# Mutational analysis of a minibinder against an actinomycete endonuclease/exonuclease/phosphatase family protein

Target, an endonuclease/exonuclease/phosphatase family protein from Actinomycetes: MRVLTWNLWWRHGPWRRRQPAIAAALAQLAPDICGLQEVWGRAPAGPGEPSDSAVVTDQPPDDNLAAALAQQLGMHWCWAGRPRVAGRADDAGYWFGNAILSRWPITDPAQTPLPVPAGQQQRLVLHGAIAAPAGRLPFFTTHFSHPAGASAQRVAQARTVAGFVATHSRPDDPYPPVVTGDLNAEPDSDELRLLGGVHTAPAAPGVVLLDTWRFAATDAAGATWSHRNPYLADDPYPDARIDYLLVGVARAGRGRVRSVQRVGDTPVALPGDPEVWASDHFGVSADLAD

Starting minibinder: GLSPAERRRRAKLLLWRAFAAVDDDDDPAGRRARELLDRMEDYLDDDGRSGSGRGRDDDDDDEDDEFLDDEEMIEALRRILRAYPRRR

A model of the two together, with the target as the first chain:
Amino acid sequence: MRVLTWNLWWRHGPWRRRQPAIAAALAQLAPDICGLQEVWGRAPAGPGEPSDSAVVTDQPPDDNLAAALAQQLGMHWCWAGRPRVAGRADDAGYWFGNAILSRWPITDPAQTPLPVPAGQQQRLVLHGAIAAPAGRLPFFTTHFSHPAGASAQRVAQARTVAGFVATHSRPDDPYPPVVTGDLNAEPDSDELRLLGGVHTAPAAPGVVLLDTWRFAATDAAGATWSHRNPYLADDPYPDARIDYLLVGVARAGRGRVRSVQRVGDTPVALPGDPEVWASDHFGVSADLAD
Amino acid sequence: GLSPAERRRRAKLLLWRAFAAVDDDDDPAGRRARELLDRMEDYLDDDGRSGSGRGRDDDDDDEDDEFLDDEEMIEALRRILRAYPRRR
């Protein structure tokens, strides 16, 4: 099965031109499951609805980017978001969220908030159990806080994610858990070492998450935030890999990493737009053994 | 050196990144930065005054002085991006 993580860059830059490029890149890649970040969606139903804790599955394509992409790709979807802590007037009524798209039905959707300081953008981890061919696959997507000096904050977020993975994973699941996201941290960071559970004491008992990029056939660092991206002109920070596709230890061979690649790292040719860059992030795709 | 057209594309690109960098914080400095970014966006989009034939009706003692030039905008945008690191 082919799995993807990709930060879609909200509604920033030329986002109306970027959306068809995102759709074209996803169609060409043909992933079976996507973990997507910075996905816009309409604020859930008003007062009296459990809107801030709800996972959304029923918004029309015009109201939710995940719904729009899922319709174009023939996929199931779910989404969870938070209000923009600060935003432009044109973004009024849209929430900032994470999405799962899947070829197979998504069951037991759940989300939990990540710890953030007051006045910062609220963050969450989204879960769905994928009804994959051999049975239940626990799938997660998240987006950690971005400030360079906020490693302690991301460590707390990693602990929350590990606990959430432990809660939604079963010993008899035929597939290992898959965790995707923009973690805003490099591979050797405290937060990535902690979330992996191999180089430190595990953040949650029995949670081990392998970094799929370590299975790459190349010595390339796999930067997902890169000066090769035209949207990152004059960026003051060096190239970095901050987007991750993590997988638990294979179960009867299922979830074994066969290959891994960077995606969205070339422009898309569209009618009237010969060279459209889809996002300010490159994505990561892995082929996992079924 | 950049041509005037290349410098303008650079300013617009940096503007997009600066909006992204400040959107995740609700602090007084971020709000002031966003107000400046909104004005830069209006200026960069309003280059279409050519061919309009519209002059100012106001006299020269109006406090509506000329906004930042492209080089000044690029430097201001780089300062904002240094103050609001979006990634790492």

All structures and outcomes below are computed predictions, untested by experiment.

## 1. Position 38

With D to R at position 38, predicted affinity seemingly matches that of the reference, the best design so far (here the starting one). This second-helix residue grazes target R88 before and target G87 afterwards, so it may be too peripheral for charge to matter. Mutations are carried forward only when a candidate improves on the reference.

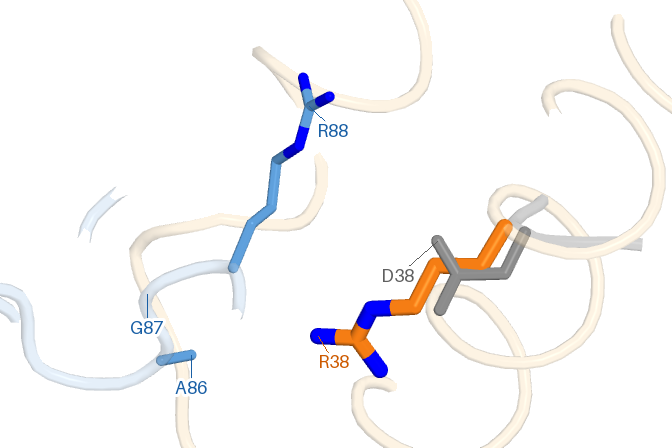
D to R at position 38 with target A86, G87 and R88; in close-ups, old side chains are gray, new ones orange and target residues blue. Only one of the repeated predictions is pictured each time, with dashes for its possible hydrogen bonds; only those that persist from model to model count as bonds in the text.

## 2. Position 23

Changing D to W at position 23 weakens the predicted interaction. Both side chains on the first helix lie against target H12, but tryptophan cannot keep the salt bridge to target R84, and binder D26 loses target V85. The bulky ring may fit this spot poorly.

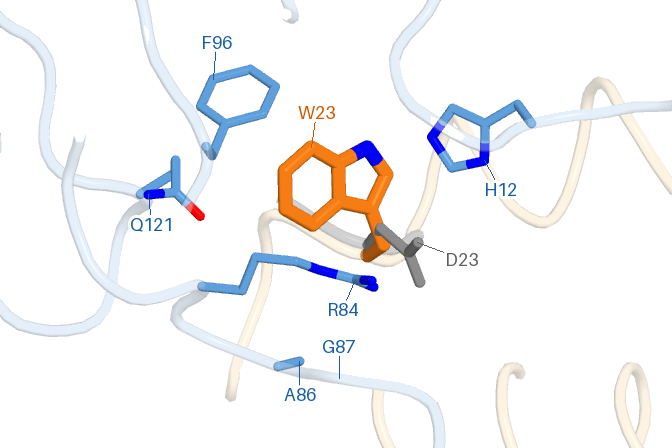
D to W at position 23, with target H12, R84 and F96.

## 3. Position 78

After R to Q at position 78, the binder is expected to bind much as before. Neutral glutamine gives up the third helix's salt bridge to target D234, suggesting that this pair is dispensable, perhaps because binder R10 also reaches that aspartate.

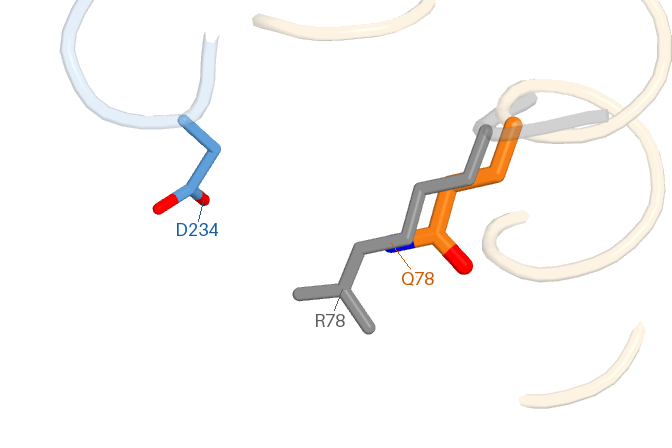
R to Q at position 78, with target D234.

## 4. Positions 20, 25, 41 and 88

For A to M at position 20, D to G at 25, E to I at 41 and R to K at 88, computed affinity is sharply down. The model finds no reliable placement for the binder. Methionine might crowd target H12, where alanine sat, and isoleucine cannot reproduce the salt bridge to target R88, but no mutation can be singled out.

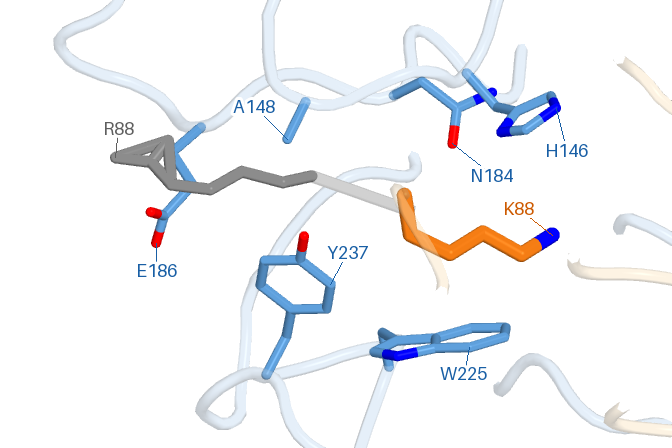
R to K at binder position 88, with target H146, N184 and W225.

## 5. Position 87

The R to G variant at position 87 appears to have higher predicted affinity, and becomes the reference. Arginine in the binder's tail rested on target Y237, whereas glycine only brushes target H146, N184, W225 and I242. Binder R17 gains contact with target W225, and binder L81 with target P236. Shedding a long side chain may let the binder settle differently.

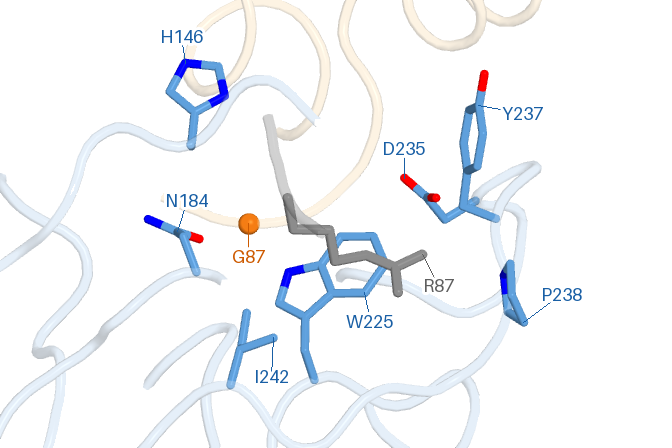
R to G at position 87, with target H146, N184, W225, Y237 and I242.

## 6. Position 86

The mutation R to K at position 86 leaves the modelled interaction essentially unchanged. Arginine pairs with target E186 and lies against target W225 and Y237; lysine instead makes a backbone hydrogen bond to target H146. The tail seems to have interchangeable ways of attaching.

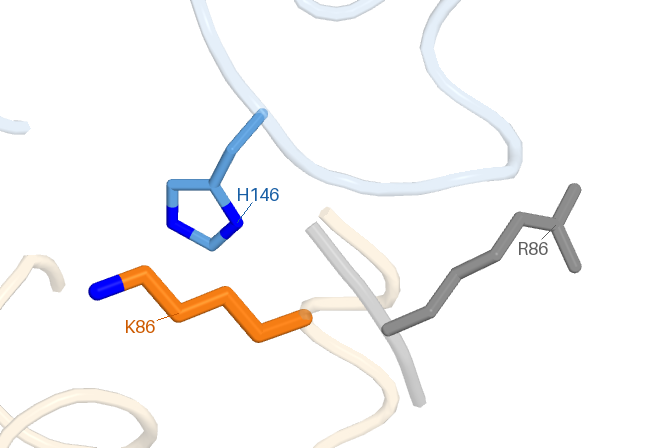
R to K at position 86, with target H146 and the old binder overlaid on the new pose.

## 7. Position 16

Following W to Y at position 16, the predictions suggest that binding stays about as tight. Tyrosine keeps tryptophan's contacts with target W9, G13, P14 and Y231, so another large aromatic ring apparently covers this patch adequately.

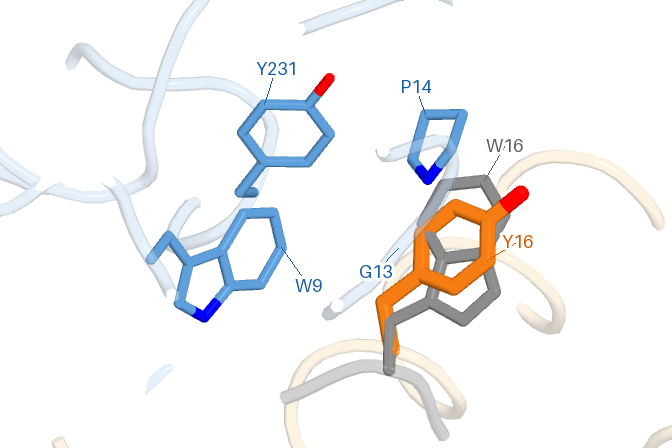
W to Y at position 16, with target W9, G13, P14 and Y231.

## 8. Position 21

For A to N at position 21, computed affinity is up, and the mutation is kept. Alanine skims target H146 and asparagine has no stable partner, so the benefit looks indirect. One helical turn away, binder R17 trades its salt bridge with target D235 for one with D280, hydrogen-bonds to the backbone of target Y231 and meets target L232. This may anchor the first helix better.

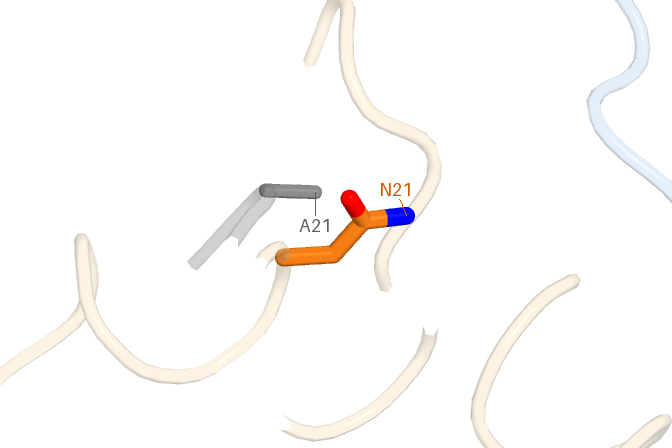
A to N at position 21, with no target residue near enough to draw.

## 9. Positions 8, 68, 83 and 87

A candidate combining R to H at position 8, L to D at 68, A to E at 83 and G to R at 87 seemingly equals the reference in predicted affinity. The first three positions make no lasting target contact. The restored arginine loses glycine's backbone hydrogen bond to target A148, while binder R88 gains contact with target W225. Glycine's earlier advantage may therefore depend on context.

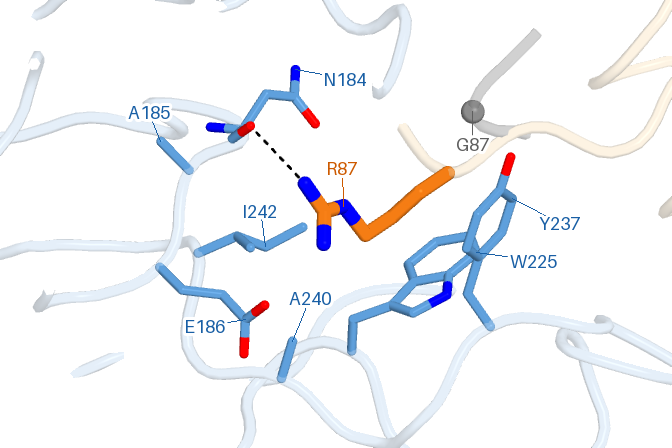
G to R at position 87, with target N184, W225 and Y237 and the old binder overlaid on the new pose.

## 10. Positions 19, 34, 85 and 86

Together, F to Y at position 19, R to H at 34, P to Q at 85 and R to L at 86 greatly weaken the predicted interaction. The binder shifts, and the new residues hydrogen-bond to target R84, A86, A148, G149 and D235. However, position 85 leaves target P236, position 86 leaves target N184 and W225, and the first helix loses contacts with target P230 and Y231. The new bonds apparently cannot compensate, though no single cause is isolated.

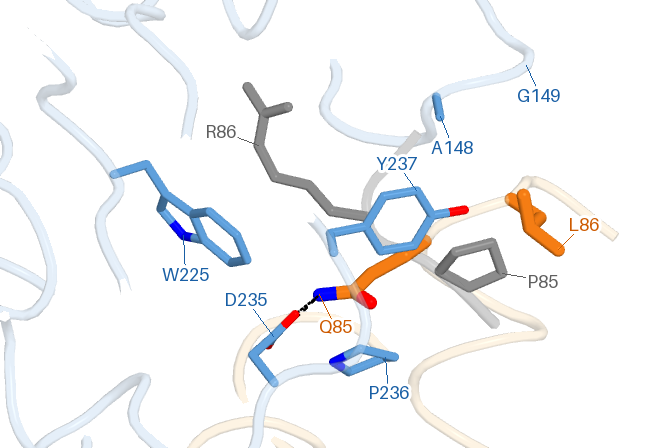
P to Q at position 85 and R to L at 86, with target A148, G149, W225 and P236 and the old binder overlaid on the new pose.

## 11. Position 24

After D to E at position 24, the binder is predicted to hold about as firmly as the reference. The longer acid keeps the salt bridge to target R84 and reaches target R123, while its hydrogen bond to target H146 gives way to packing. These changes may balance.

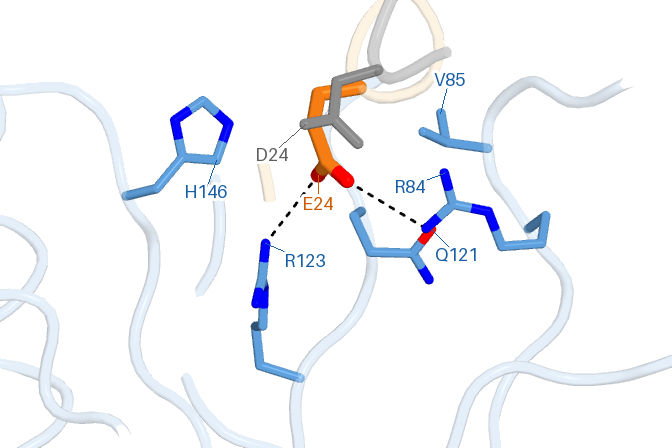
D to E at position 24, with target R84, R123 and H146.

## 12. Position 24

For D to Y at position 24, computed affinity is about level. Tyrosine replaces aspartate's salt bridge and hydrogen bond with packing against target F96, Q121 and H146, and binder R88 gains target N184 and W225. A negative charge thus seems optional here.

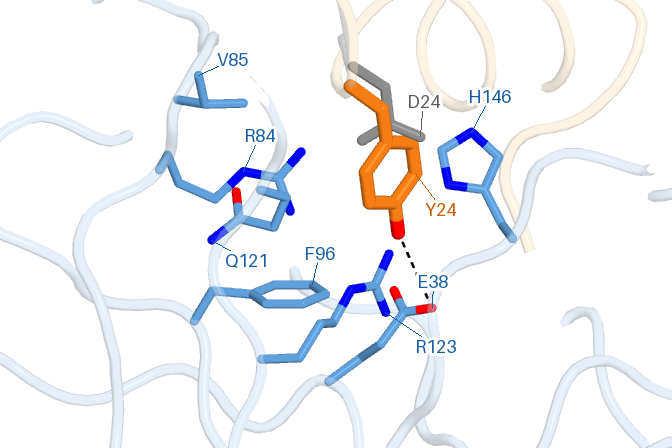
D to Y at position 24, with target F96, Q121 and H146.

## 13. Position 25

The D to E variant at position 25 shows no apparent change in predicted affinity. Either acid in this loop only grazes target A86, so the extra length presumably has little to act on.

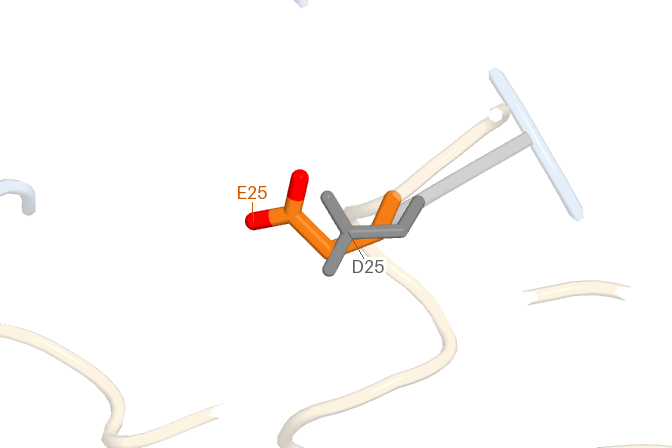
D to E at position 25, with no target residue near enough to draw.

## 14. Positions 19, 24, 25 and 53

Combining F to E at position 19, D to E at 24, D to V at 25 and G to K at 53 strengthens the modelled interaction, and all four are carried forward. Binder E19 forms a salt bridge with target R88, where phenylalanine only packed. Binder E24 pairs with target R123 rather than R84 and hydrogen-bonds to target H146. The valine touches lightly and the lysine has no steady partner, while binder D23 and D38 lose salt bridges. Charge matching at position 19 plausibly helps, but is not tested alone; glutamate at 24 was neutral by itself.

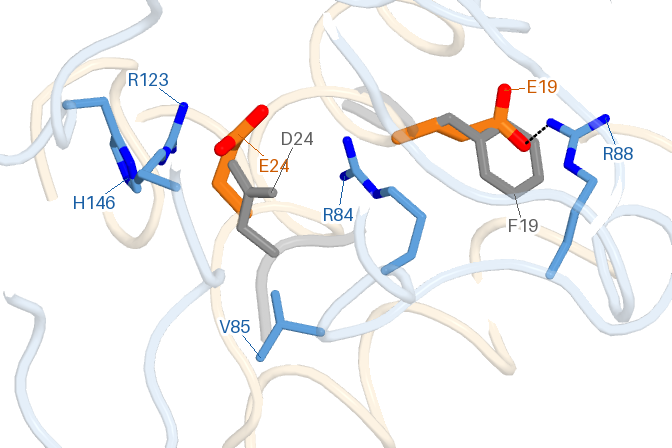
D to E at position 24 and F to E at 19, with target R88, R123 and H146.

## 15. Position 17

After R to Q at position 17, the binder is expected to bind far more loosely. Arginine lies against target W225, L232, A233 and D235, bonds to the backbone of target Y231 and pairs with target D280. The shorter, uncharged glutamine manages only contact with L232 and a hydrogen bond to D235, and the binder's tail loses bonds to target N184 and A148. Both reach and charge probably matter.

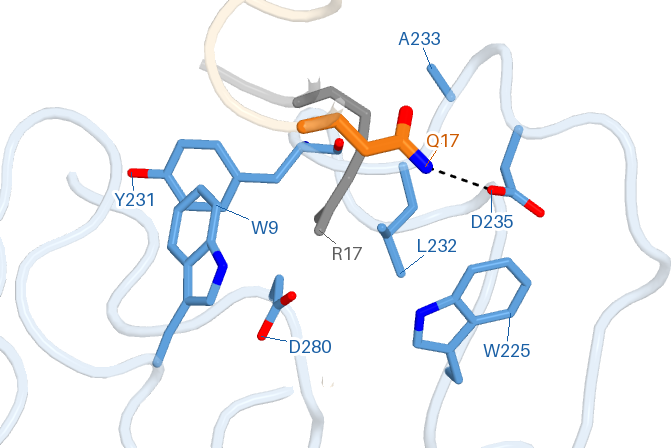
R to Q at position 17, with target W225, Y231, L232, D235 and D280.

## 16. Position 23

For D to A at position 23, computed affinity is roughly flat. Aspartate's packing on target H12 and G87 and its backbone hydrogen bond to target R84 fade to glancing contacts, while binder E24 settles against target R84 and V85. This tolerance suggests that tryptophan's earlier penalty reflects bulk, although the reference has since changed.

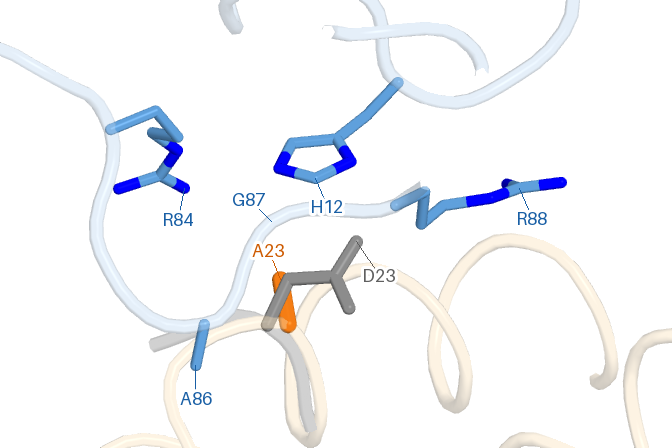
D to A at position 23, with target H12, R84 and G87.

## 17. Position 16

The W to H variant at position 16 seemingly has much lower predicted affinity than the reference. Histidine still meets target G13 and P14 but loses target Y231. Since tyrosine was tolerated, this ring is probably too small or too polar to span the patch.

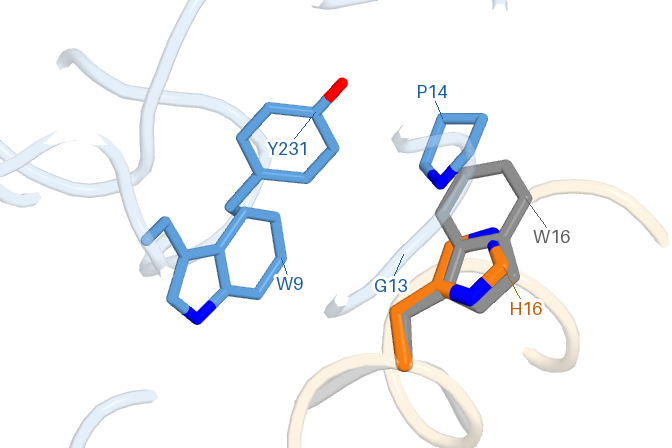
W to H at position 16, with target W9, G13, P14 and Y231.

## What the predictions favor

Candidate 14 is the best design overall, with a confidently modelled interface and far better predicted binding than the start. It carries E19, N21, E24, V25, K53 and G87.

Final sequence: GLSPAERRRRAKLLLWRAEANVDEVDDPAGRRARELLDRMEDYLDDDGRSGSKRGRDDDDDDEDDEFLDDEEMIEALRRILRAYPRGR

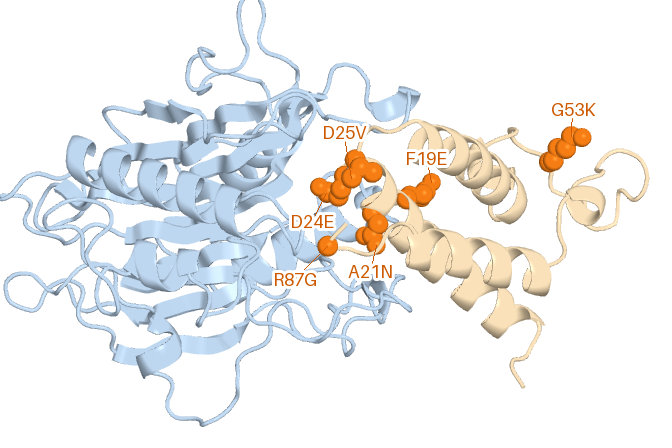
The final complex, with the target pale blue, the binder pale orange and side chains that differ from the start as orange spheres.

The predictions favor an interface carried by the binder's first helix: a large aromatic at position 16 spanning target G13, P14 and Y231, and arginine at 17 reaching target Y231 and D280. Asparagine is favored at 21, and hydrogen-bonds to target D235 in the final model. Glutamates at 19 and 24 complement target R88 and R123, although their benefit appears only in a combined candidate and 24 also accepts tyrosine. In the tail, proline at 85, a basic residue at 86 and, depending on context, glycine at 87 fit well.

The predictions argue against histidine at 16, glutamine at 17 and bulk at 23. Enlarging A20, removing the acid at 41, or replacing P85 and R86 with uncharged polar or hydrophobic residues also warrants caution, though that evidence comes only from combined mutations.